Scientist: A tryptophan sits on a helix of our target, near strands bearing nonpolar side chains. The protein is an 8-oxo-dGTP diphosphatase from Alicyclobacillus.

Its sequence is: MLIIVNCFAQIGGRVVMLQKPRRGWWVLPGGKVEPFEAWPEAARREMWEEAGLRVDGLRLRGVHLLRELGPDGEQHRLIAQFSADSAEGQLREVCTEGTLALIPPEDLARLPMDEGDRVMIRHTLWACRNGADTVFFGNFTYTADRDLLDWRMQPDVQGSAIPVEGRRGEDVVRR

Our 65-residue minibinder starts as: MTKAEKKKKEMLEKYDKELISLYEEAQKSANGKFSSQKSADKAAEKANKAMSKLYEKGLIKWNRR

Co-folded model of the target and the binder:
Amino acid sequence: MLIIVNCFAQIGGRVVMLQKPRRGWWVLPGGKVEPFEAWPEAARREMWEEAGLRVDGLRLRGVHLLRELGPDGEQHRLIAQFSADSAEGQLREVCTEGTLALIPPEDLARLPMDEGDRVMIRHTLWACRNGADTVFFGNFTYTADRDLLDWRMQPDVQGSAIPVEGRRGEDVVRR
Amino acid sequence: MTKAEKKKKEMLEKYDKELISLYEEAQKSANGKFSSQKSADKAAEKANKAMSKLYEKGLIKWNRR
Repeated sequence: MLIIVNCFAQIGGRVVMLQKPRRGWWVLPGGKVEPFEAWPEAARREMWEEAGLRVDGLRLRGVHLLRELGPDGEQHRLIAQFSADSAEGQLREVCTEGTLALIPPEDLARLPMDEGDRVMIRHTLWACRNGADTVFFGNFTYTADRDLLDWRMQPDVQGSAIPVEGRRGEDVVRR
Repeated sequence: MTKAEKKKKEMLEKYDKELISLYEEAQKSANGKFSSQKSADKAAEKANKAMSKLYEKGLIKWNRR
């Protein structure tokens, strides 16, 4: 199972985002954790490599278990999402992974984005805005084609909030 | 599939089950309310140890992308 980190960082109240070239999807800067690398170290390394930014005040905001349903069974990955209290340096225009931009938080809902990432980013943004010390634990289920089928988040601080695409999880599979 | 590939697949599946179990334990300790950085850091440490063990056994290779 892959362990992925990414980082929610802001410059002048705008979120550092990376647009992937193939499908034009927007992601947070991040990547695979290396062997013997702590998750915050990986987040700092990826922000420097992809965005050209030195981040400070990293806080773990979520640990998310993703499962992809395929013809050969389930595949899993973990995403550890951080926020940074500050980011400094000259933002790259492009990197090998795509194109960097600063996006106002109110515009994130309009970006082409994986719907699971949208859920994760909304919870991280909530924690940043409220000064919360919350770490969210999410469960996300996808088709083999990366369509989000189902998700749930613990704790559920956005239970009546506007949901993203995909069904909020029920505890039916515990039967 | 070769015998070696089957054995590697079985070991990776065992690793995945261990990590899922650690994740579920951390999620339950959050008790459906708020979790703490300390409980998340503990889960992260266990996950890193499990991944490093697979790397030492040659079951995964480091792959920069």

Colleague: Every structure and binding effect here is computed, and none is measured by experiment. The starting binder has no reliable placement on the target.

Scientist: The first round changes the binder with Y23→L in helix 1, A40→M in helix 2 and W62→N in a loop. What happens?

Colleague: Computed binding goes down. Neither version settles into a clear pose, so contacts can't explain why.

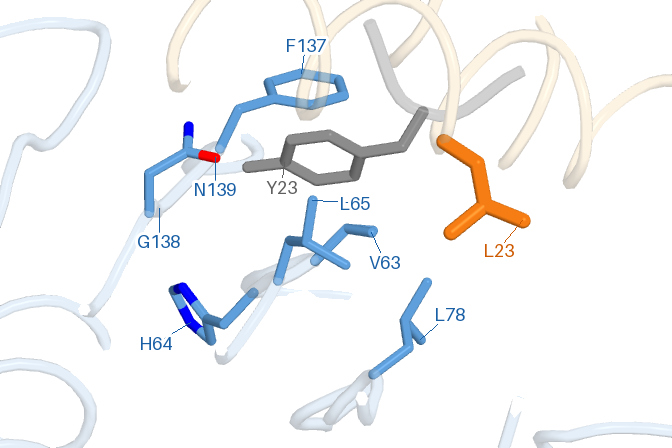
Y23→L near target V63, L65 and F137, with the old side chain gray, the new one orange and target residues blue. The close-ups each come from a single predicted structure, whose polar contacts are dashed; the text follows the consensus of the predictions, so the two can differ.

Scientist: What about D16→E in helix 1 with S52→E in helix 2?

Colleague: The pair is predicted to diminish binding, and the placement remains uncertain.

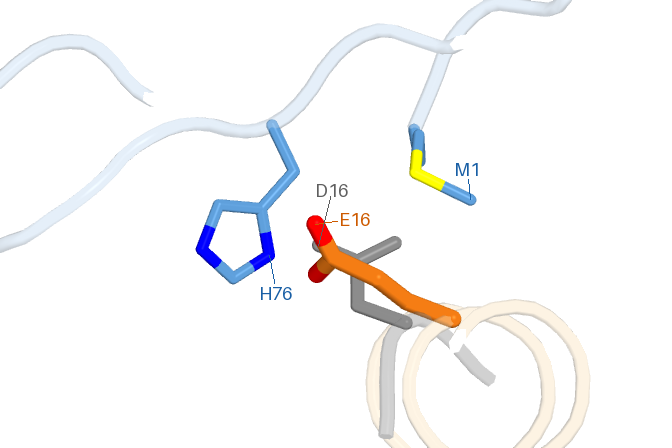
D16→E with target M1 and H76.

Scientist: And D16→A and Q27→L in helix 1, plus K33→Y in the connecting loop?

Colleague: Computed binding goes down. These less polar side chains yield no dependable interface.

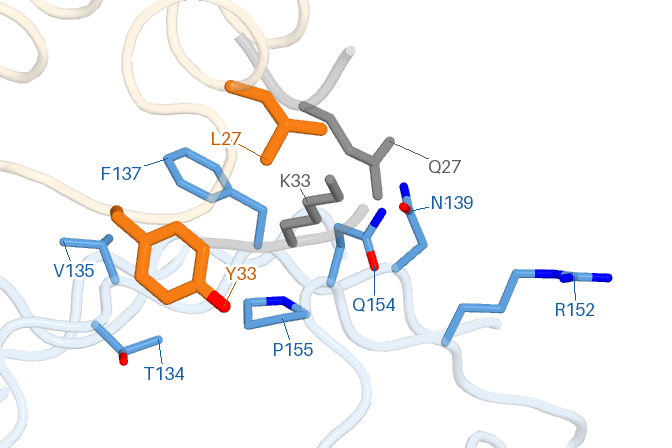
Q27→L and K33→Y with target V135, F137 and Q154.

Scientist: Suppose we make only I20→Y, in helix 1?

Colleague: That is predicted to diminish binding, still with no trustworthy pose. The starting sequence remains the working design.

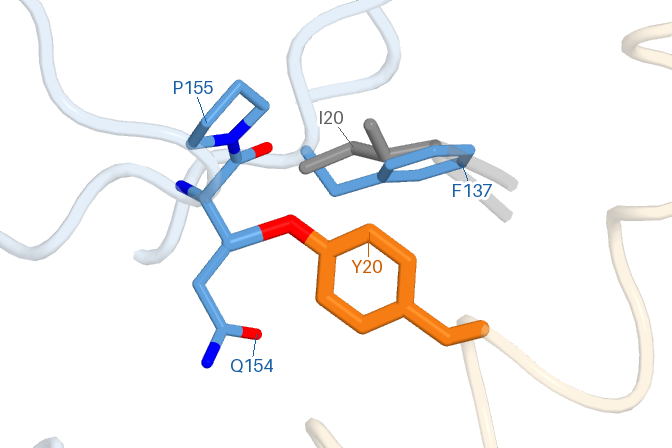
I20→Y near target F137, Q154 and P155, with the old binder laid onto the new pose.

Scientist: Next are Q27→K and, in helix 2, Q37→V.

Colleague: Computed binding goes up sharply, and both enter the working design. A clear pose emerges. Binder K27 lies against target F137 and Q154, hydrogen-bonds to N139 and makes a backbone hydrogen bond with Q154. Binder V37 meets target V135. Lysine's long carbon chain and polar tip plausibly suit that mixed strand surface, while valine suits a nonpolar neighbor, but neither change can take sole credit.

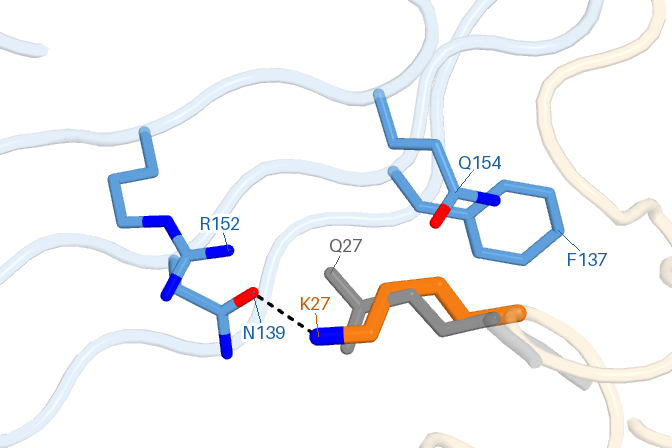
Q27→K with target F137, N139 and Q154.

Scientist: What does Y23→F do?

Colleague: It is predicted to diminish binding, so tyrosine stays. Either ring rests among target V63, H64, L65, L78, F137 and N139. Phenylalanine, however, lacks the hydroxyl that bonds to N139 and the G138 backbone, which probably accounts for the drop.

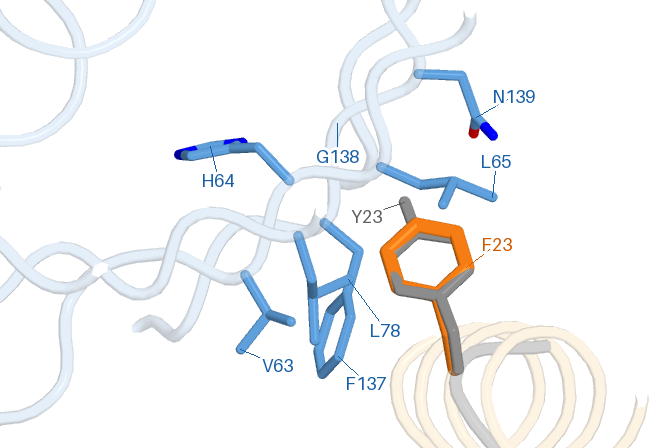
Y23→F with target L65, F137, G138 and N139.

Scientist: How about D16→E with the loop change N63→R?

Colleague: Computed binding goes down steeply, and neither is kept. Binder D16 had touched target M1 and hydrogen-bonded to its backbone, while binder N63 only grazed target K32. The variant loses its reliable placement altogether. Glutamate's extra length may spoil the bond to M1, though this round doesn't separate the changes.

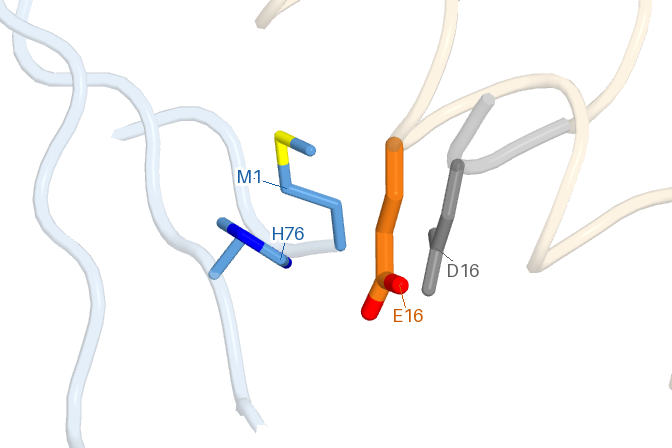
D16→E near target M1 and H76, with the variant laid onto the earlier design's pose.

Scientist: Now take L19→I in helix 1, A43→F in helix 2 and N63→R.

Colleague: Together they are predicted to boost binding greatly, and all are carried forward. Binder A43 had no lasting contact, whereas F43 reaches target W39, the helix tryptophan, along with V63 and L78. Binder I19 keeps target M1 but gives up I3, and R63 finds no steady partner. Binder A47 and M51 gain target W39 and I3 respectively. Meanwhile binder Y23 leaves target H64 and N139, trading its N139 hydrogen bond for one to the V63 backbone. Filling nonpolar space with F43 is an attractive explanation, but it isn't isolated.

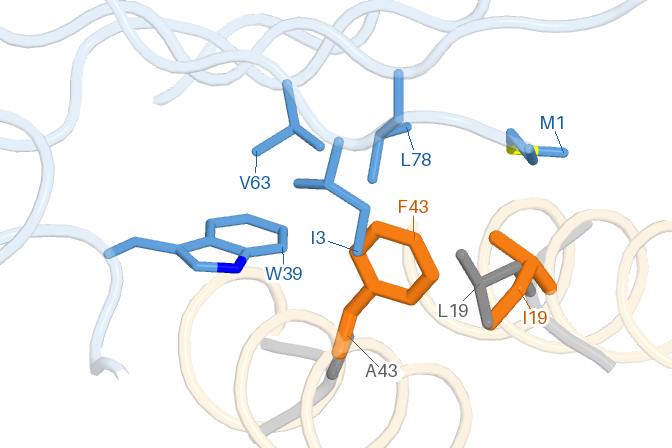
L19→I and A43→F with target M1, I3, W39, V63 and L78.

Scientist: What follows from Y15→F in helix 1 and N48→S in helix 2?

Colleague: Computed binding holds about level, so the working design stands. Binder Y15 had bonded to the target backbone at M1, and binder N48 at E37. Their replacements only brush the target, and binder W62 loses target K32, all at little apparent cost.

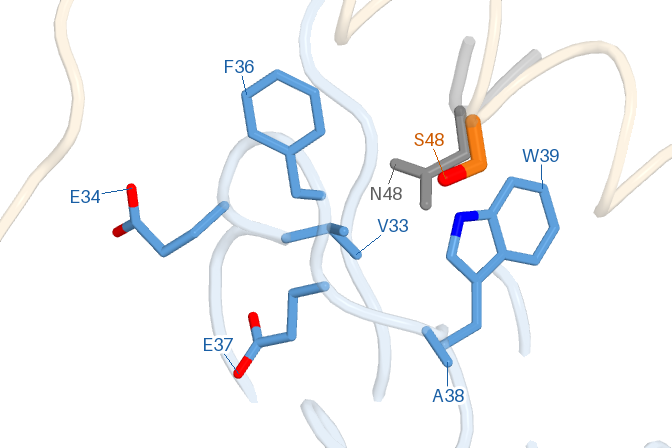
N48→S with target E37, A38 and W39.

Scientist: And Y15→F by itself?

Colleague: Predicted binding is essentially unchanged, and we keep Y15. The M1 bond and K32 contact disappear again, with F15 just skimming target M1 and I3. This hydroxyl seems dispensable.

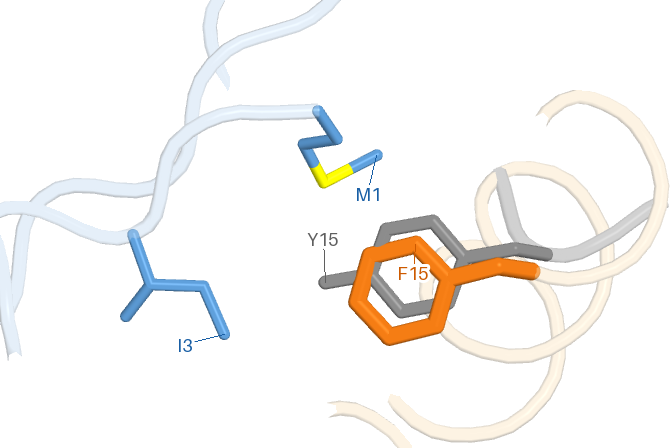
Y15→F with target M1 and I3.

Scientist: What if D16→W comes with S36→Q in helix 2?

Colleague: Computed binding goes down, so both are dropped. Binder W16 lies against target H76, R77 and L78 instead of M1. Binder I19 and I20 also leave M1, and Y15 loses its bond there. Binder Q36 touches target V135 without serine's hydrogen bond to its backbone. Binder R63 gains a salt bridge to target E46 but nears the like-charged R45. The new contacts apparently don't repay the losses.

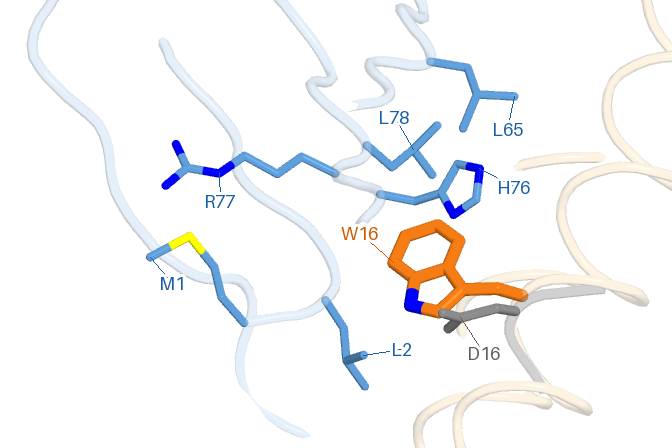
D16→W with target M1, H76, R77 and L78.

Scientist: How do D16→F and I20→F fare?

Colleague: They are predicted to diminish binding severely and are discarded. Binder F16 touches target M1, but its ring cannot replace aspartate's hydrogen bond. Binder I20 had spanned target M1, L65 and H76, while F20 retains only L65. Binder Y15 loses target M1, and binder F34 loses target W126. The rings may be too bulky to sit together here.

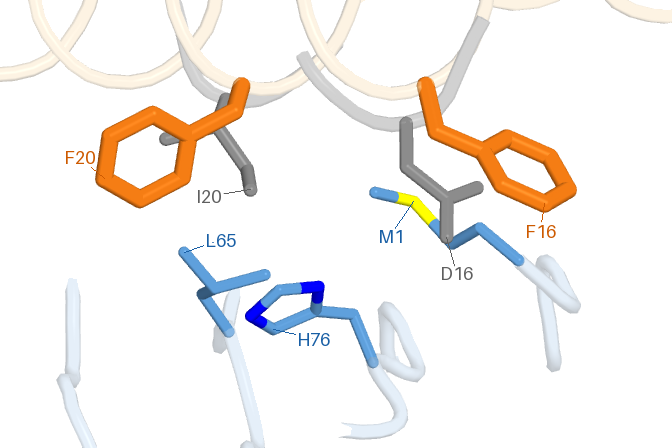
I20→F and D16→F with target M1, L65 and H76.

Scientist: What does Y23→F do in the present working design?

Colleague: Computed binding hardly moves, and the change isn't adopted. The ring keeps target V63, L65, L78 and F137 and adds N139, while the bonds to the V63 and G138 backbones vanish. The hydroxyl may matter less now because its earlier bond to N139 is already gone.

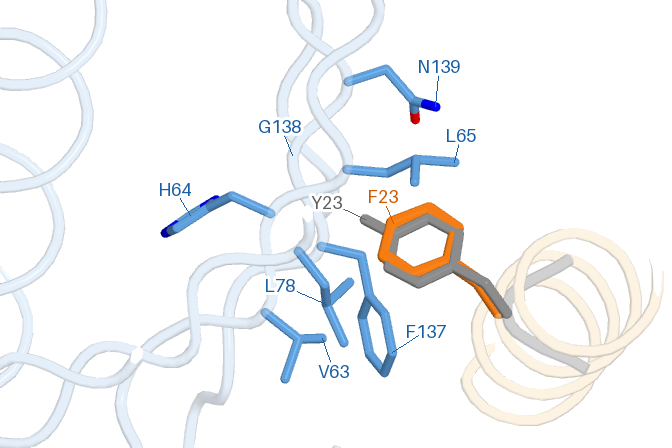
Y23→F with target V63, F137, G138 and N139.

Scientist: And D16→S alone?

Colleague: Computed binding goes down sharply, so D16 stays. With serine, there is no dependable pose. This isolates position 16 and suggests that aspartate's reach and negative charge suit the backbone at M1, the target's amino terminus.

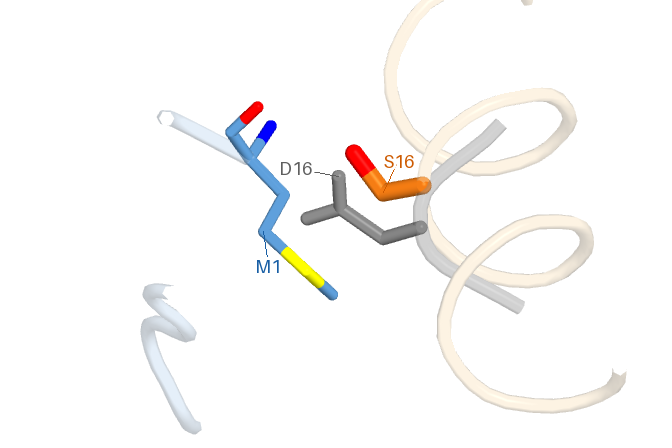
D16→S near target M1, with the variant laid onto the earlier design's pose.

Scientist: Suppose Y23→F is paired with W62→G?

Colleague: That is predicted to boost binding, and both join the working design. Binder F23 keeps the nonpolar contacts without the hydroxyl's bonds. Binder W62 had lain along target K32 through P35, whereas glycine only grazes E34 and P35. Next door, binder R63 now meets target E34 and makes a backbone hydrogen bond with it, despite approaching positive R45. Since Y23→F alone was neutral in this background, the gain points to W62→G, at least alongside F23. Glycine may let the tail settle differently.

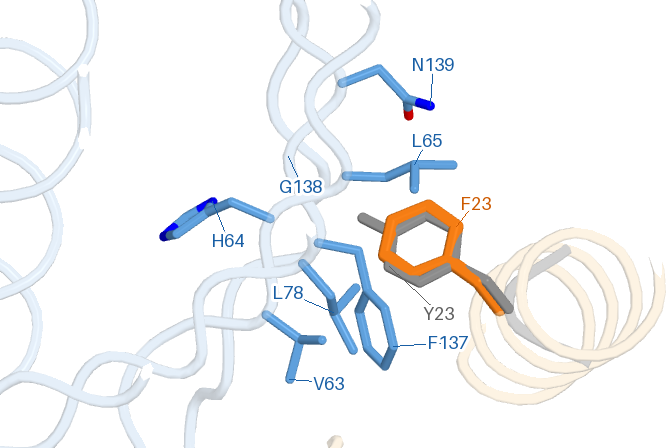
Y23→F with target V63, L65, L78 and F137.

Scientist: What about A44→L in helix 2?

Colleague: Down goes computed binding, and alanine stays. Leucine keeps target W39 and adds L60, but binder V37 loses target V135. The extra bulk may nudge the helix away from that loop.

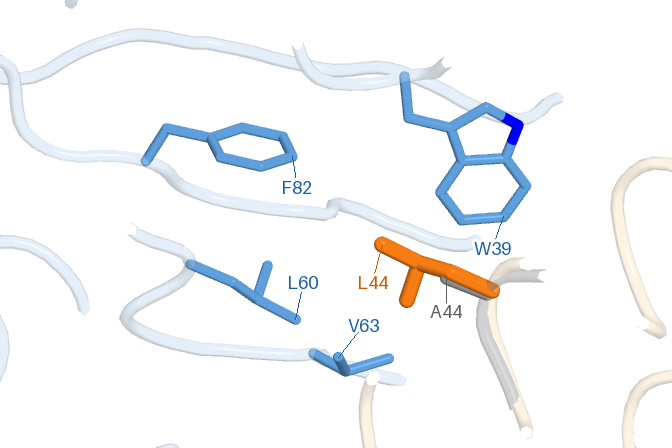
A44→L with target W39, L60 and V63.

Scientist: And A40→V?

Colleague: Predicted binding stays about the same, so A40 remains. Valine keeps target F137 and swaps V135 for L60, while binder F23 gains target H64. However, binder S36 loses its bond to target V135, and binder V37 leaves target D133 and V135. Gains and losses seem to cancel.

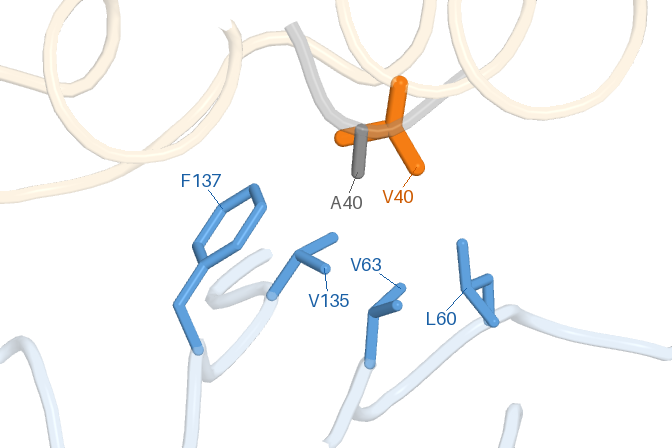
A40→V with target L60, V135 and F137.

Scientist: What comes of I19→Y with E56→R in helix 2?

Colleague: The pair is predicted to diminish binding greatly, and neither is retained. Binder Y19 keeps target M1 and adds I3, but binder Y15, D16 and I20 no longer nestle against M1. Binder position 56 touches target F36 either way, and binder M51 and R63 gain target P35 and R45 respectively. Tyrosine may crowd its neighbors off M1, though the charge reversal could also contribute.

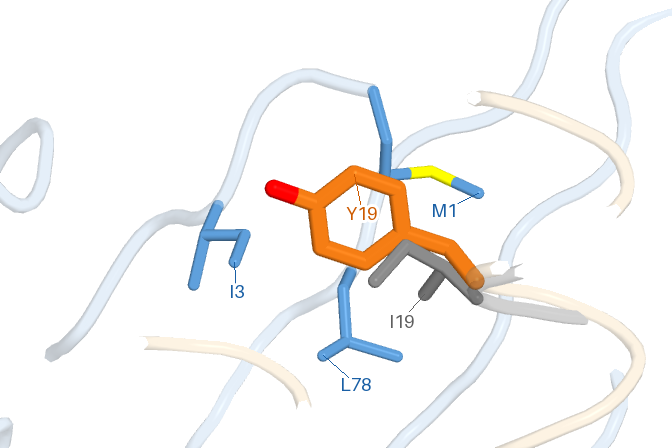
I19→Y with target M1, I3 and L78.

Scientist: How does M51→L in helix 2 do?

Colleague: Computed binding goes up, and the change is kept. Both side chains touch target I3 and V33. Elsewhere, binder N48 gains a hydrogen bond to target W39, and binder R63 rests against target R45. The less flexible leucine may seat the helix better, though its own contacts don't explain the gain.

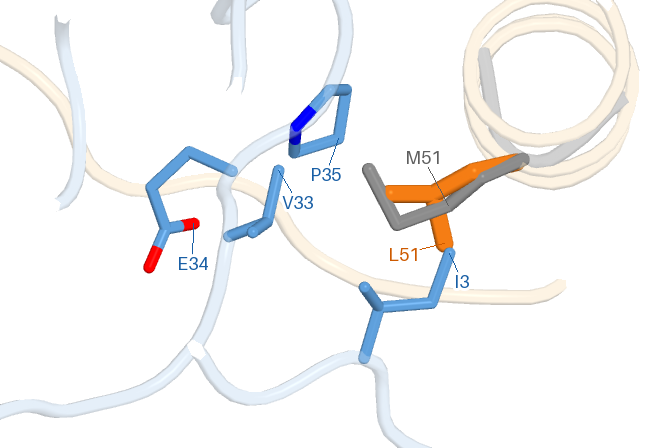
M51→L with target I3, V33 and P35.

Scientist: Which design comes out best overall?

Colleague: That one, with a confidently modelled interface and predicted binding far above the start. It carries L19→I, Y23→F, Q27→K, Q37→V, A43→F, M51→L, W62→G and N63→R.

Its sequence is: MTKAEKKKKEMLEKYDKEIISLFEEAKKSANGKFSSVKSADKFAEKANKALSKLYEKGLIKGRRR

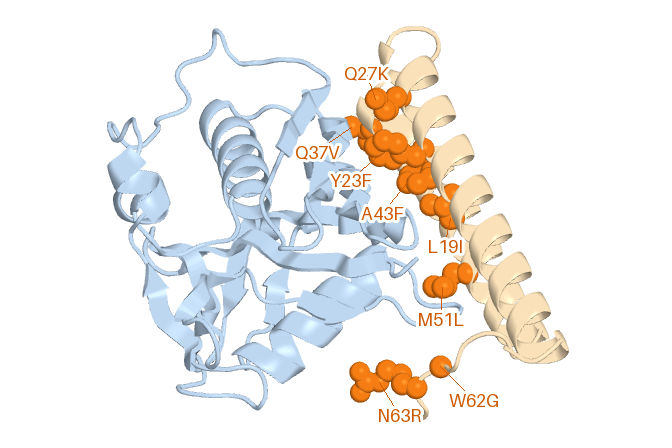
The final complex, with the target pale blue, the binder pale orange and side chains that differ from the start as orange spheres.

Scientist: So what does this target want from a binder?

Colleague: The predictions favor a nonpolar center, with binder F23 and F43 covering target V63, L65, L78, F137 and W39. Small alanines at binder 44 and 47 flank that tryptophan, and leucine at 51 meets target I3 and V33. Around target M1, they favor aspartate at binder 16, supported by isoleucines at 19 and 20.

Toward the edges, the favored design sets lysine at 27 against target F137, N139 and Q154, and serine at 36 and valine at 37 against target V135. Binder N48 bonds to target E37 and W39, while binder S52, Y55 and E56 meet target F36. Glycine at 62 precedes an arginine that reaches target E34 and forms a salt bridge with E49. Several of these residues arrived together or were never varied, so their individual worth is uncertain.

The predictions argue against replacing binder D16, putting leucine at 44, or crowding target M1 with new aromatic rings. They also favor judging a hydroxyl at binder 23 in context, since its value shifts as the surrounding interface changes.